User: My target is an AraC family transcriptional regulator from Anaerolineae, possibly a single domain of it, and I have a 67-residue minibinder to start from. How does it sit on the target?

Target: MAYTCDLVERPTQPTLSIRTSSAVQDLPDVLGQSYGAISQYLAVLGESPAGAPFVGYYNMDMQDLDIEIGFPVSKELSGKGNIQTSEIQGGKFAATLHIGSYGEIESAYDALSRWMNENGHDSIGVSYEIYLNDPTRVQPNELQTKILFPLK

Starting design: MREMSEERIRAIRSRLDRLERHFREYGQPMIVAIILYKYEYLLESFGSNVDELLERVRRMIERVREQ

Predicted complex (target, then binder):
Amino acid sequence: MAYTCDLVERPTQPTLSIRTSSAVQDLPDVLGQSYGAISQYLAVLGESPAGAPFVGYYNMDMQDLDIEIGFPVSKELSGKGNIQTSEIQGGKFAATLHIGSYGEIESAYDALSRWMNENGHDSIGVSYEIYLNDPTRVQPNELQTKILFPLK
Amino acid sequence: MREMSEERIRAIRSRLDRLERHFREYGQPMIVAIILYKYEYLLESFGSNVDELLERVRRMIERVREQ
């Protein structure tokens, strides 16, 4: 798949999230536990997510990923326990869209990194995955995952 | 293909049990499907000792899509 890479500017997005560690092979379990906890807490608050669920990656050590798992929210909400008040800080991002199975996403990261090098953009070392569409309503080859690299 | 340890198989089975109970009551089929497809991808990289677990994940995906 050929990727279109863009510079985009986005406003600060309030979130509720859990910041934790995981080996890459444990991600399904860690994501499931975290999203379940945040969804349950949002229900207690009488709130709903404001958009698609996301993961933030703060390093690339596949045996010890530093990750943030969360939902955007429409206003700042108080945290509880390991669920924290947080945000995706606004600013400039390098962005691309991956269309296809989640297992094929590495090529999107490679394309975006190459594009940034060719265009002289510097990442702050964080990446976000945003799961844009509902896997229960589309085929695996129609899954859409937005990749964002915050820029310096 | 690599064989998954029995300890890890038990851990994943327990986590799937929790996923079934937890999300059924709170109605988050999109999130459940995301997690199940990621499990499917993980398990497909292993050998036959995860076949039963992989088949369970696939059945769970079918159920979630039917909701």
């Amino acid at each position: 798949m050929a990727y279109t890479c863009d510079l985009v500017e986005r406003p600060t997005q309030p979130t509720l999230s859990i910041r934790t560690s995981s080996a890459v092979q444990d991600l399904p379990d860690v994501l499931g536990q975290s999203y379940g906890a945040i969804s349950q807490y949002l229900a207690v608050l009488g709130e709903s997510p404001a958009g698609a669920p996301f993961v933030g990656y703060y390093n690339m050590d596949m045996q010890d990923l530093d990750i943030e798992i969360g939902f955007p929210v429409s206003k700042e909400l108080s945290g509880k326990g390991n669920i924290q008040t947080s945000e995706i800080q606004g600013g400039k991002f390098a962005a691309t869209l991956h269309i296809g199975s989640y297992g094929e996403i590495e090529s999107a990261y490679d394309a975006l990194s190459r594009w940034m090098n060719e265009n002289g953009h510097d990442s702050i070392g964080v990446s976000y995955e945003i799961y844009l569409n509902d896997p229960t309503r589309v085929q695996p080859n129609e899954l859409q995952t937005k990749i964002l690299f915050p820029l310096k | 293909m690599r064989e998954m340890s029995e300890e890890r198989i038990r851990a994943i089975r327990s986590r799937l049990d929790r996923l079934e109970r937890h999300f059924r009551e709170y109605g988050q089929p999109m999130i459940v499907a995301i997690i199940l497809y990621k499990y499917e991808y993980l398990l497909e990289s292993f050998g036959s000792n995860v076949d039963e677990l992989l088949e369970r994940v696939r059945r769970m995906i079918e159920r979630v899509r039917e909701q």

Model: The binder has three helices, but the prediction cannot place it on the target with confidence. All structures here, and all verdicts on binding, are computed rather than measured. Each round is compared with the current lead, the best design so far, beginning with this one.

User: So if I mutate the binder's His22 to Leu, does binding go down?

Model: No, predicted binding goes up, and this becomes the current lead. The binder now has a defined pose, with Leu22 on helix 1 resting against the target's Gly36. Glycine leaves a bare patch on a helix, which a nonpolar leucine plausibly covers better than histidine.

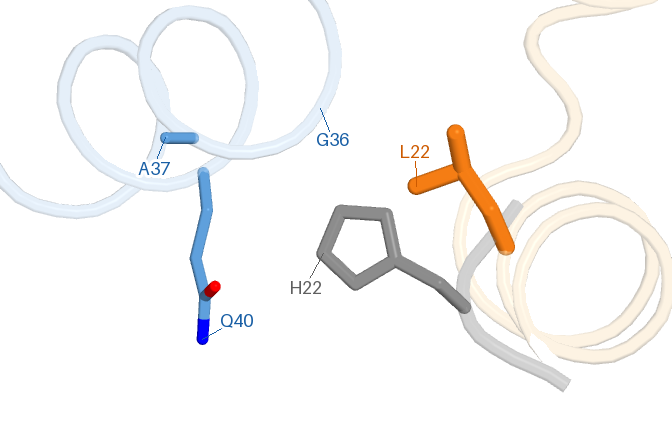
His22 to Leu, with the old side chain gray, the new one orange, and target residues Gly36, Ala37 and Gln40 blue. Only one of the repeated predictions is pictured each time, with dashes for its possible hydrogen bonds; only those that persist from model to model count as bonds in the text.

User: Does Val64 to Ile gain or lose affinity against the current lead?

Model: Neither; computed affinity is about the same, so valine stays. On helix 3, it only grazes the target's Thr136. The larger isoleucine makes fuller contact there, to no evident benefit.

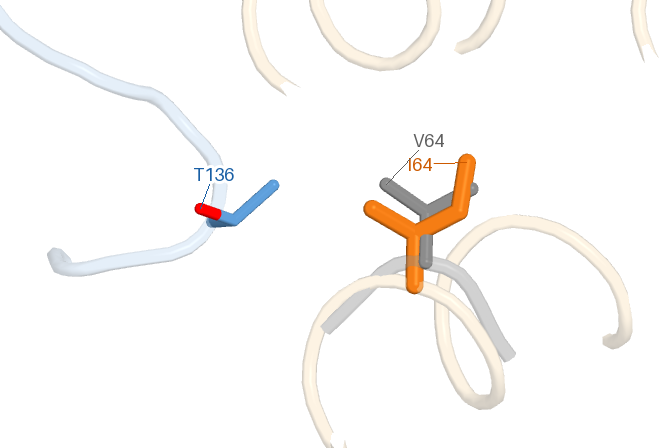
Val64 to Ile beside the target's Thr136.

User: How does Tyr41 to Arg compare with the current lead?

Model: It falls short in predicted affinity and is dropped. Tyr41, on helix 2, lies against the target's Gly103 and hydrogen-bonds to its backbone. With arginine the binder's placement becomes uncertain, so a long, positive side chain may suit this spot poorly.

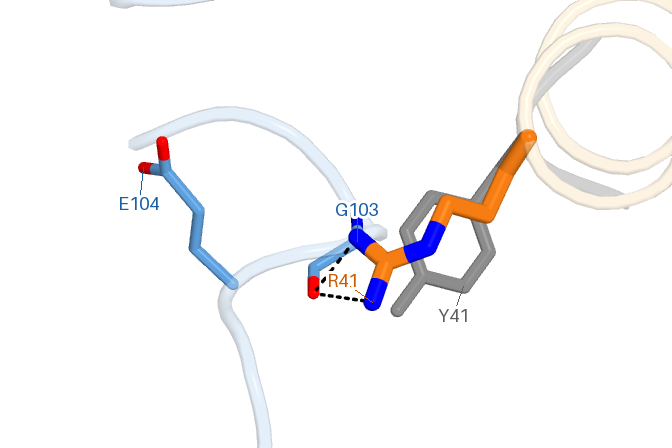
Tyr41 to Arg with the target's Gly103 and Glu104.

User: Pick the word for binding after Ile35 to Phe: stronger or weaker?

Model: Weaker, and by a wide margin in the prediction, so isoleucine stays. From helix 2 it presses against Leu31, Gly32 and Tyr35 on a target helix. The variant has no reliable pose, probably because the ring is too bulky for the space between the helices.

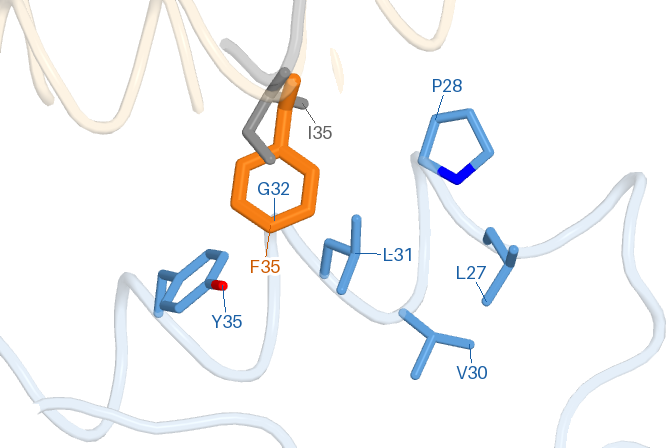
Ile35 to Phe, overlaid on the earlier design's pose, with the target's Pro28, Leu31, Gly32 and Tyr35.

User: Suppose someone combines Ala33 to Leu, Tyr41 to Asp and Val64 to Leu. Is that an upgrade?

Model: No, a predicted downgrade, and none is kept. In the current lead, Ala33 on helix 2 meets the target's Pro135, Tyr41 bonds to its Gly103, and Val64 brushes its Thr136. The variant cannot be placed confidently. Leucine might crowd Pro135, but this round cannot single out a mutation.

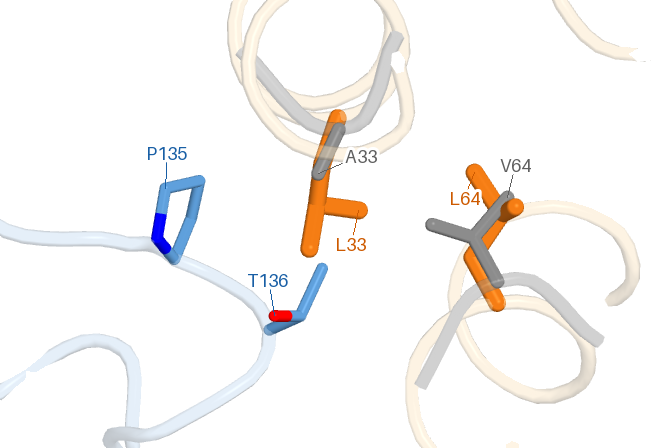
Ala33 to Leu and Val64 to Leu near the target's Pro135 and Thr136.

User: If I introduce Arg8 to Lys with Gln28 to Glu, does binding drop?

Model: No, it is expected to rise, and both join the current lead. Arg8 on helix 1 touches the target's Gln25, hydrogen-bonds to that residue's backbone and forms a salt bridge with its Asp26. Lysine keeps only the bridge. In a binder loop, Gln28 rests on the target's Ser39, which glutamate hardly reaches. These thinner contacts do not explain the gain.

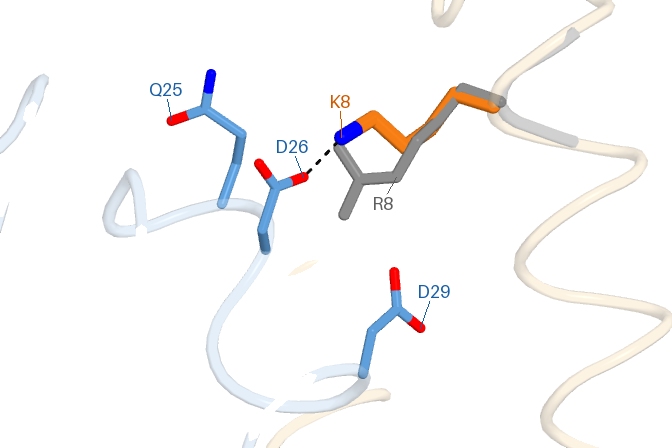
Arg8 to Lys with the target's Gln25, Asp26 and Asp29.

User: Explain whether Ile35 to Leu gains or loses affinity.

Model: It loses a great deal of predicted affinity and is set aside. Isoleucine's fit against the target's Leu31, Gly32 and Tyr35 gives way to an unsettled pose. Leucine is the same size but branches farther from the backbone, which suggests that shape matters here as well as bulk.

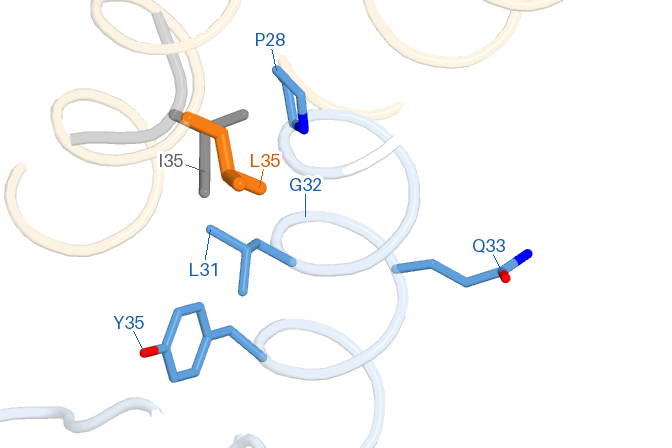
Ile35 to Leu, overlaid on the earlier design's pose, with the target's Leu31, Gly32 and Tyr35.

User: How does a variant with Arg15 to Leu, Ile34 to Val and Arg65 to Trp compare?

Model: Its modelled binding falls far short, so the current lead stands. Arg15 on helix 1 contacts the target's Asp29, and Ile34 on helix 2 nestles among its Tyr102, Tyr131 and Pro135. Arg65 on helix 3 hydrogen-bonds to the target backbone at Pro135 and Val138. No dependable pose remains, and any of the three mutations could be responsible.

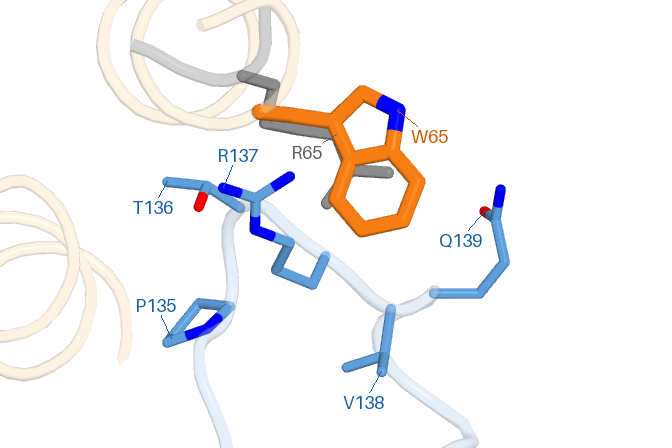
Arg65 to Trp beside the target's Pro135, Thr136 and Val138.

User: Stronger or weaker for Ile35 to Val?

Model: Stronger, by prediction, and valine is carried forward. It keeps the target's Leu31 and Gly32 as partners and trades Tyr35 for Pro28, while the binder's Glu28 settles onto the target's Ser39. Valine branches next to the backbone like isoleucine but is shorter. Given the leucine and phenylalanine results, this tight spot seems to prefer a compact side chain.

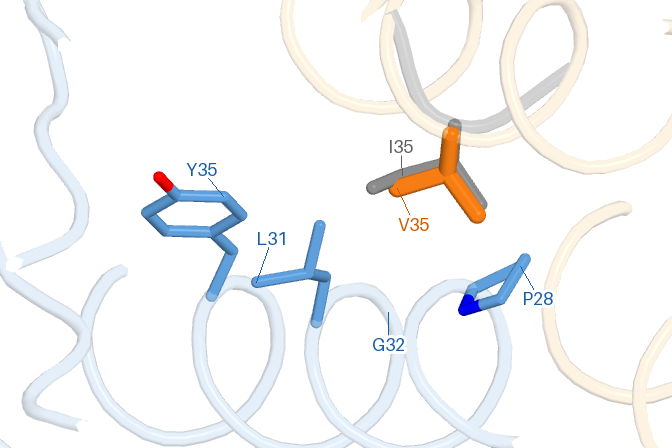
Ile35 to Val with the target's Pro28, Leu31, Gly32 and Tyr35.

User: Suppose the next mutation is Lys8 to Glu. Would that be an upgrade?

Model: Yes, a computed upgrade, and it becomes the current lead. Lys8 by now pairs with the target's Asp26 and Asp29, whereas glutamate makes no lasting contact. The binder's Arg18 gains a salt bridge to Asp29, and its Tyr39 loses a hydrogen bond and packing there. Removing lysine may free that aspartate for Arg18, though the contacts leave the cause open.

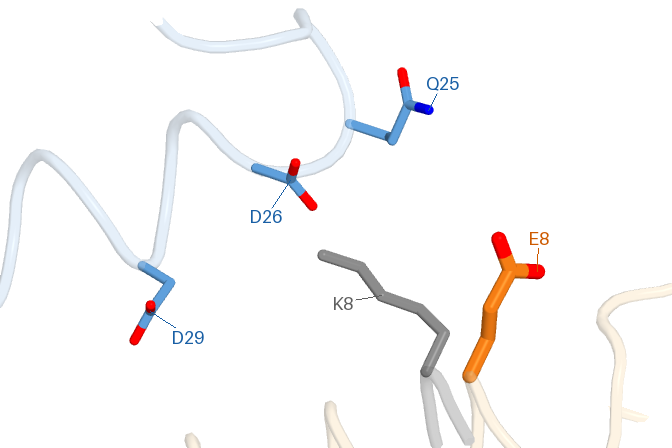
Lys8 to Glu with the target's Gln25, Asp26 and Asp29.

User: If I introduce Arg15 to Tyr, Arg18 to His and Ile31 to Asp, does binding go down?

Model: Yes, predicted binding drops steeply, and all three are discarded. Arg15 bridges to the target's Asp26 and Asp29, while Arg18, also on helix 1, pairs with Asp29 and touches Gln33. Ile31 on helix 2 sits against the target's Tyr35, Pro53 and Phe71. The variant has no clear pose. Losing salt bridges and putting a charge in a nonpolar patch could both contribute.

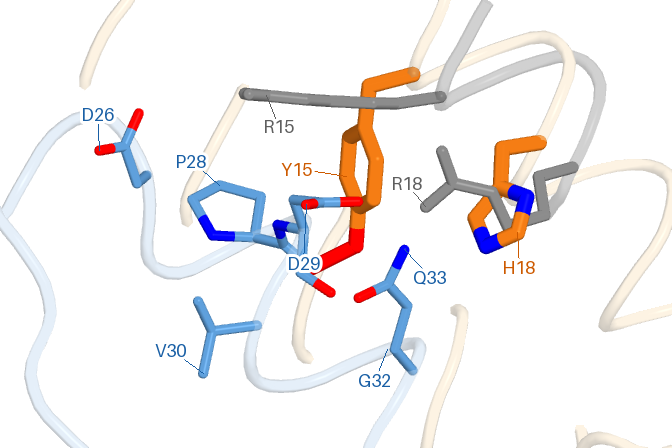
Arg15 to Tyr and Arg18 to His with the target's Asp26, Asp29 and Gln33.

User: Does Tyr26 to Lys together with Ile31 to Pro gain or lose affinity?

Model: It loses heavily in the prediction, and neither is kept. Tyr26 on helix 1 leans on the target's Gln40, and Ile31 covers that nonpolar patch, but the variant's position is unresolved. Proline may distort helix 2, although its effect cannot be separated from the lysine's.

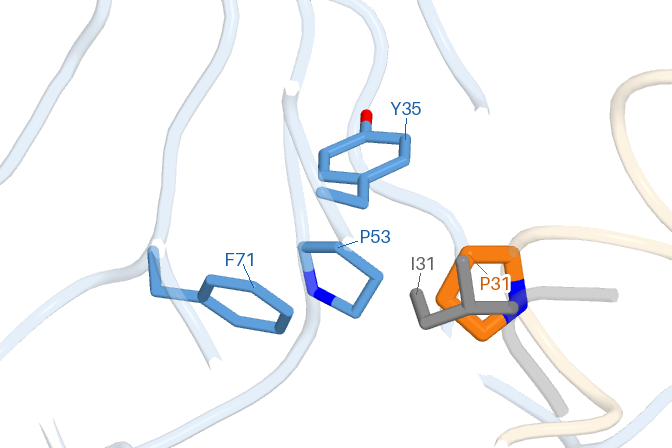
Ile31 to Pro with the target's Tyr35, Pro53 and Phe71.

User: I would like to know how Tyr41 to Glu compares with the current lead.

Model: It matches closely in computed affinity, so the lead is unchanged. At this stage Tyr41 touches the target's Gly103 without the earlier hydrogen bond, and glutamate does likewise. The ring appears dispensable, even though arginine is a poor substitute.

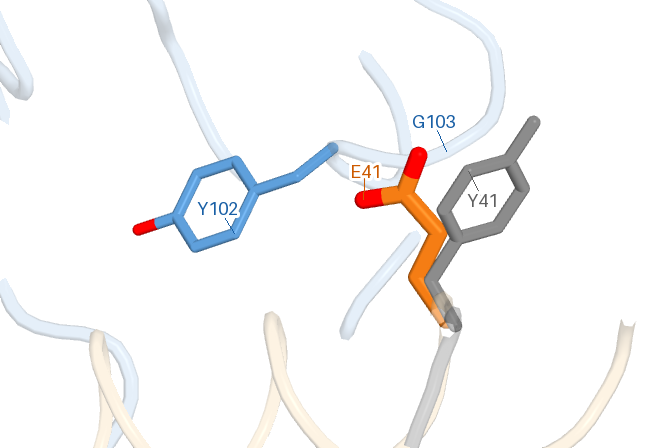
Tyr41 to Glu beside the target's Tyr102 and Gly103.

User: Which word fits Arg15 to Tyr alone: stronger or weaker?

Model: Much weaker, as modelled, so arginine stays. Tyrosine still touches the target's Asp29 and hydrogen-bonds to its Asp26, but the salt bridges to both are gone. The binder's Val35 also loses contact with the target's Gly32. A neutral hydrogen bond apparently cannot replace a positive charge beside these aspartates.

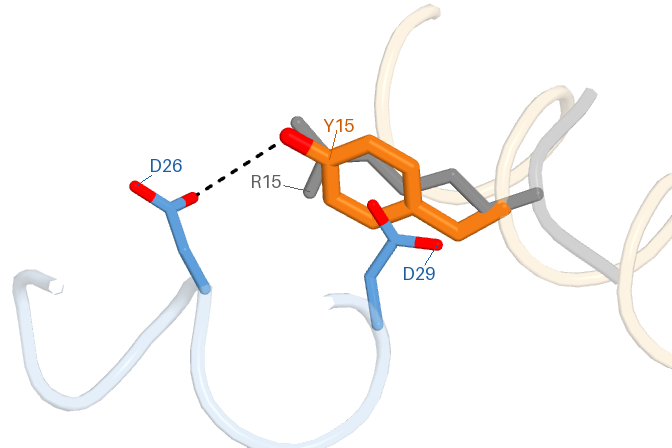
Arg15 to Tyr with the target's Asp26 and Asp29.

User: Suppose someone swaps Tyr26 to Leu, Met30 to Arg and Tyr41 to Glu. Is that an upgrade?

Model: Yes, a predicted upgrade, and all three enter the current lead. Leu26 retains contact with the target's Gln40 and adds its Gly36. On helix 2, Met30 lies against the target's Pro53 and Asp134; arginine gives up Pro53 but hydrogen-bonds to the target backbone at Tyr131 and Leu132. Position 41 still meets the target's Gly103. Since Glu41 alone changes little, the gain probably involves Leu26, Arg30 or both.

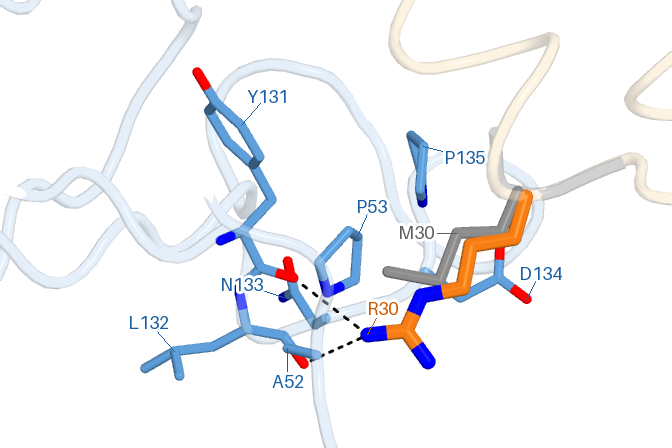
Met30 to Arg with the target's Pro53, Tyr131, Leu132 and Asp134.

User: So if I introduce Lys38 to His, does binding go down?

Model: No, it is expected to hold steady, and lysine stays. From helix 2, both side chains contact the target's Pro28, Leu31, Tyr102 and Tyr131, with a hydrogen bond to Tyr131. Histidine lacks lysine's salt bridge to the target's Glu129, and the binder's Ile34 and Val35 lose touch with Tyr102 and Pro28, respectively. The retained contacts may matter more than the charge.

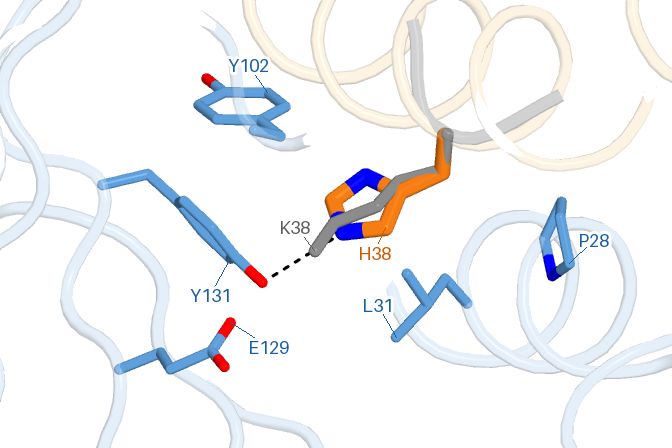
Lys38 to His with the target's Pro28, Leu31, Tyr102, Glu129 and Tyr131.

User: Which design comes out best overall?

Model: The best is this one: MREMSEEEIRAIRSRLDRLERLFRELGEPRIVAIVLYKYEELLESFGSNVDELLERVRRMIERVREQ

It carries Arg8 to Glu, His22 to Leu, Tyr26 to Leu, Gln28 to Glu, Met30 to Arg, Ile35 to Val and Tyr41 to Glu. Its predicted binding is far better than the starting design's, and its interface is modelled with confidence.

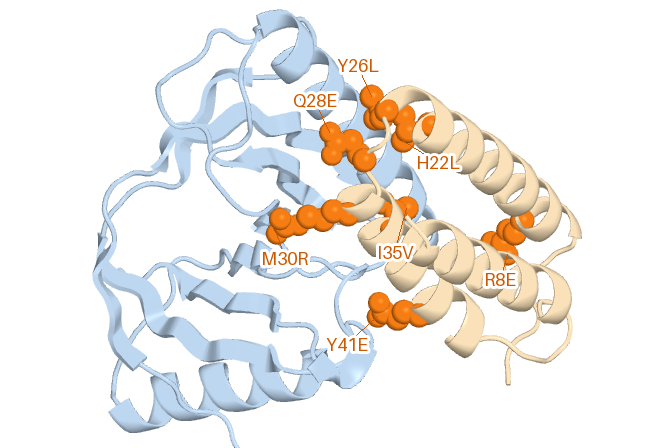
The final complex, with the target pale blue, the binder pale orange, and side chains that differ from the start as orange spheres.

User: What does this target want from a binder?

Model: The predictions favor a closely fitted, largely nonpolar face on helix 2. Ile31 covers the target's Tyr35, Pro53 and Phe71, while Ala33, Ile34 and Tyr37 gather around its Pro135. Position 35 does best with a compact valine against the target's Pro28, Leu31 and Gly32. Position 38 takes lysine or histidine, either of which hydrogen-bonds to the target's Tyr131.

On helix 1, they favor positive charge facing the target's Asp26 and Asp29, most clearly at Arg15, with Arg18 alongside. Leucine at 22, and possibly at 26, suits the surface at the target's Gly36. The binder's Arg30 and Arg65 hydrogen-bond to the target backbone between Tyr131 and Val138, though neither is tested alone.

The predictions argue against leucine or phenylalanine at binder position 35, tyrosine at 15 and arginine at 41. Aspartate and proline at 31 also look risky, on the evidence of combined mutations only. More salt bridges are not automatically better, since glutamate at position 8 is favored over a lysine that forms them.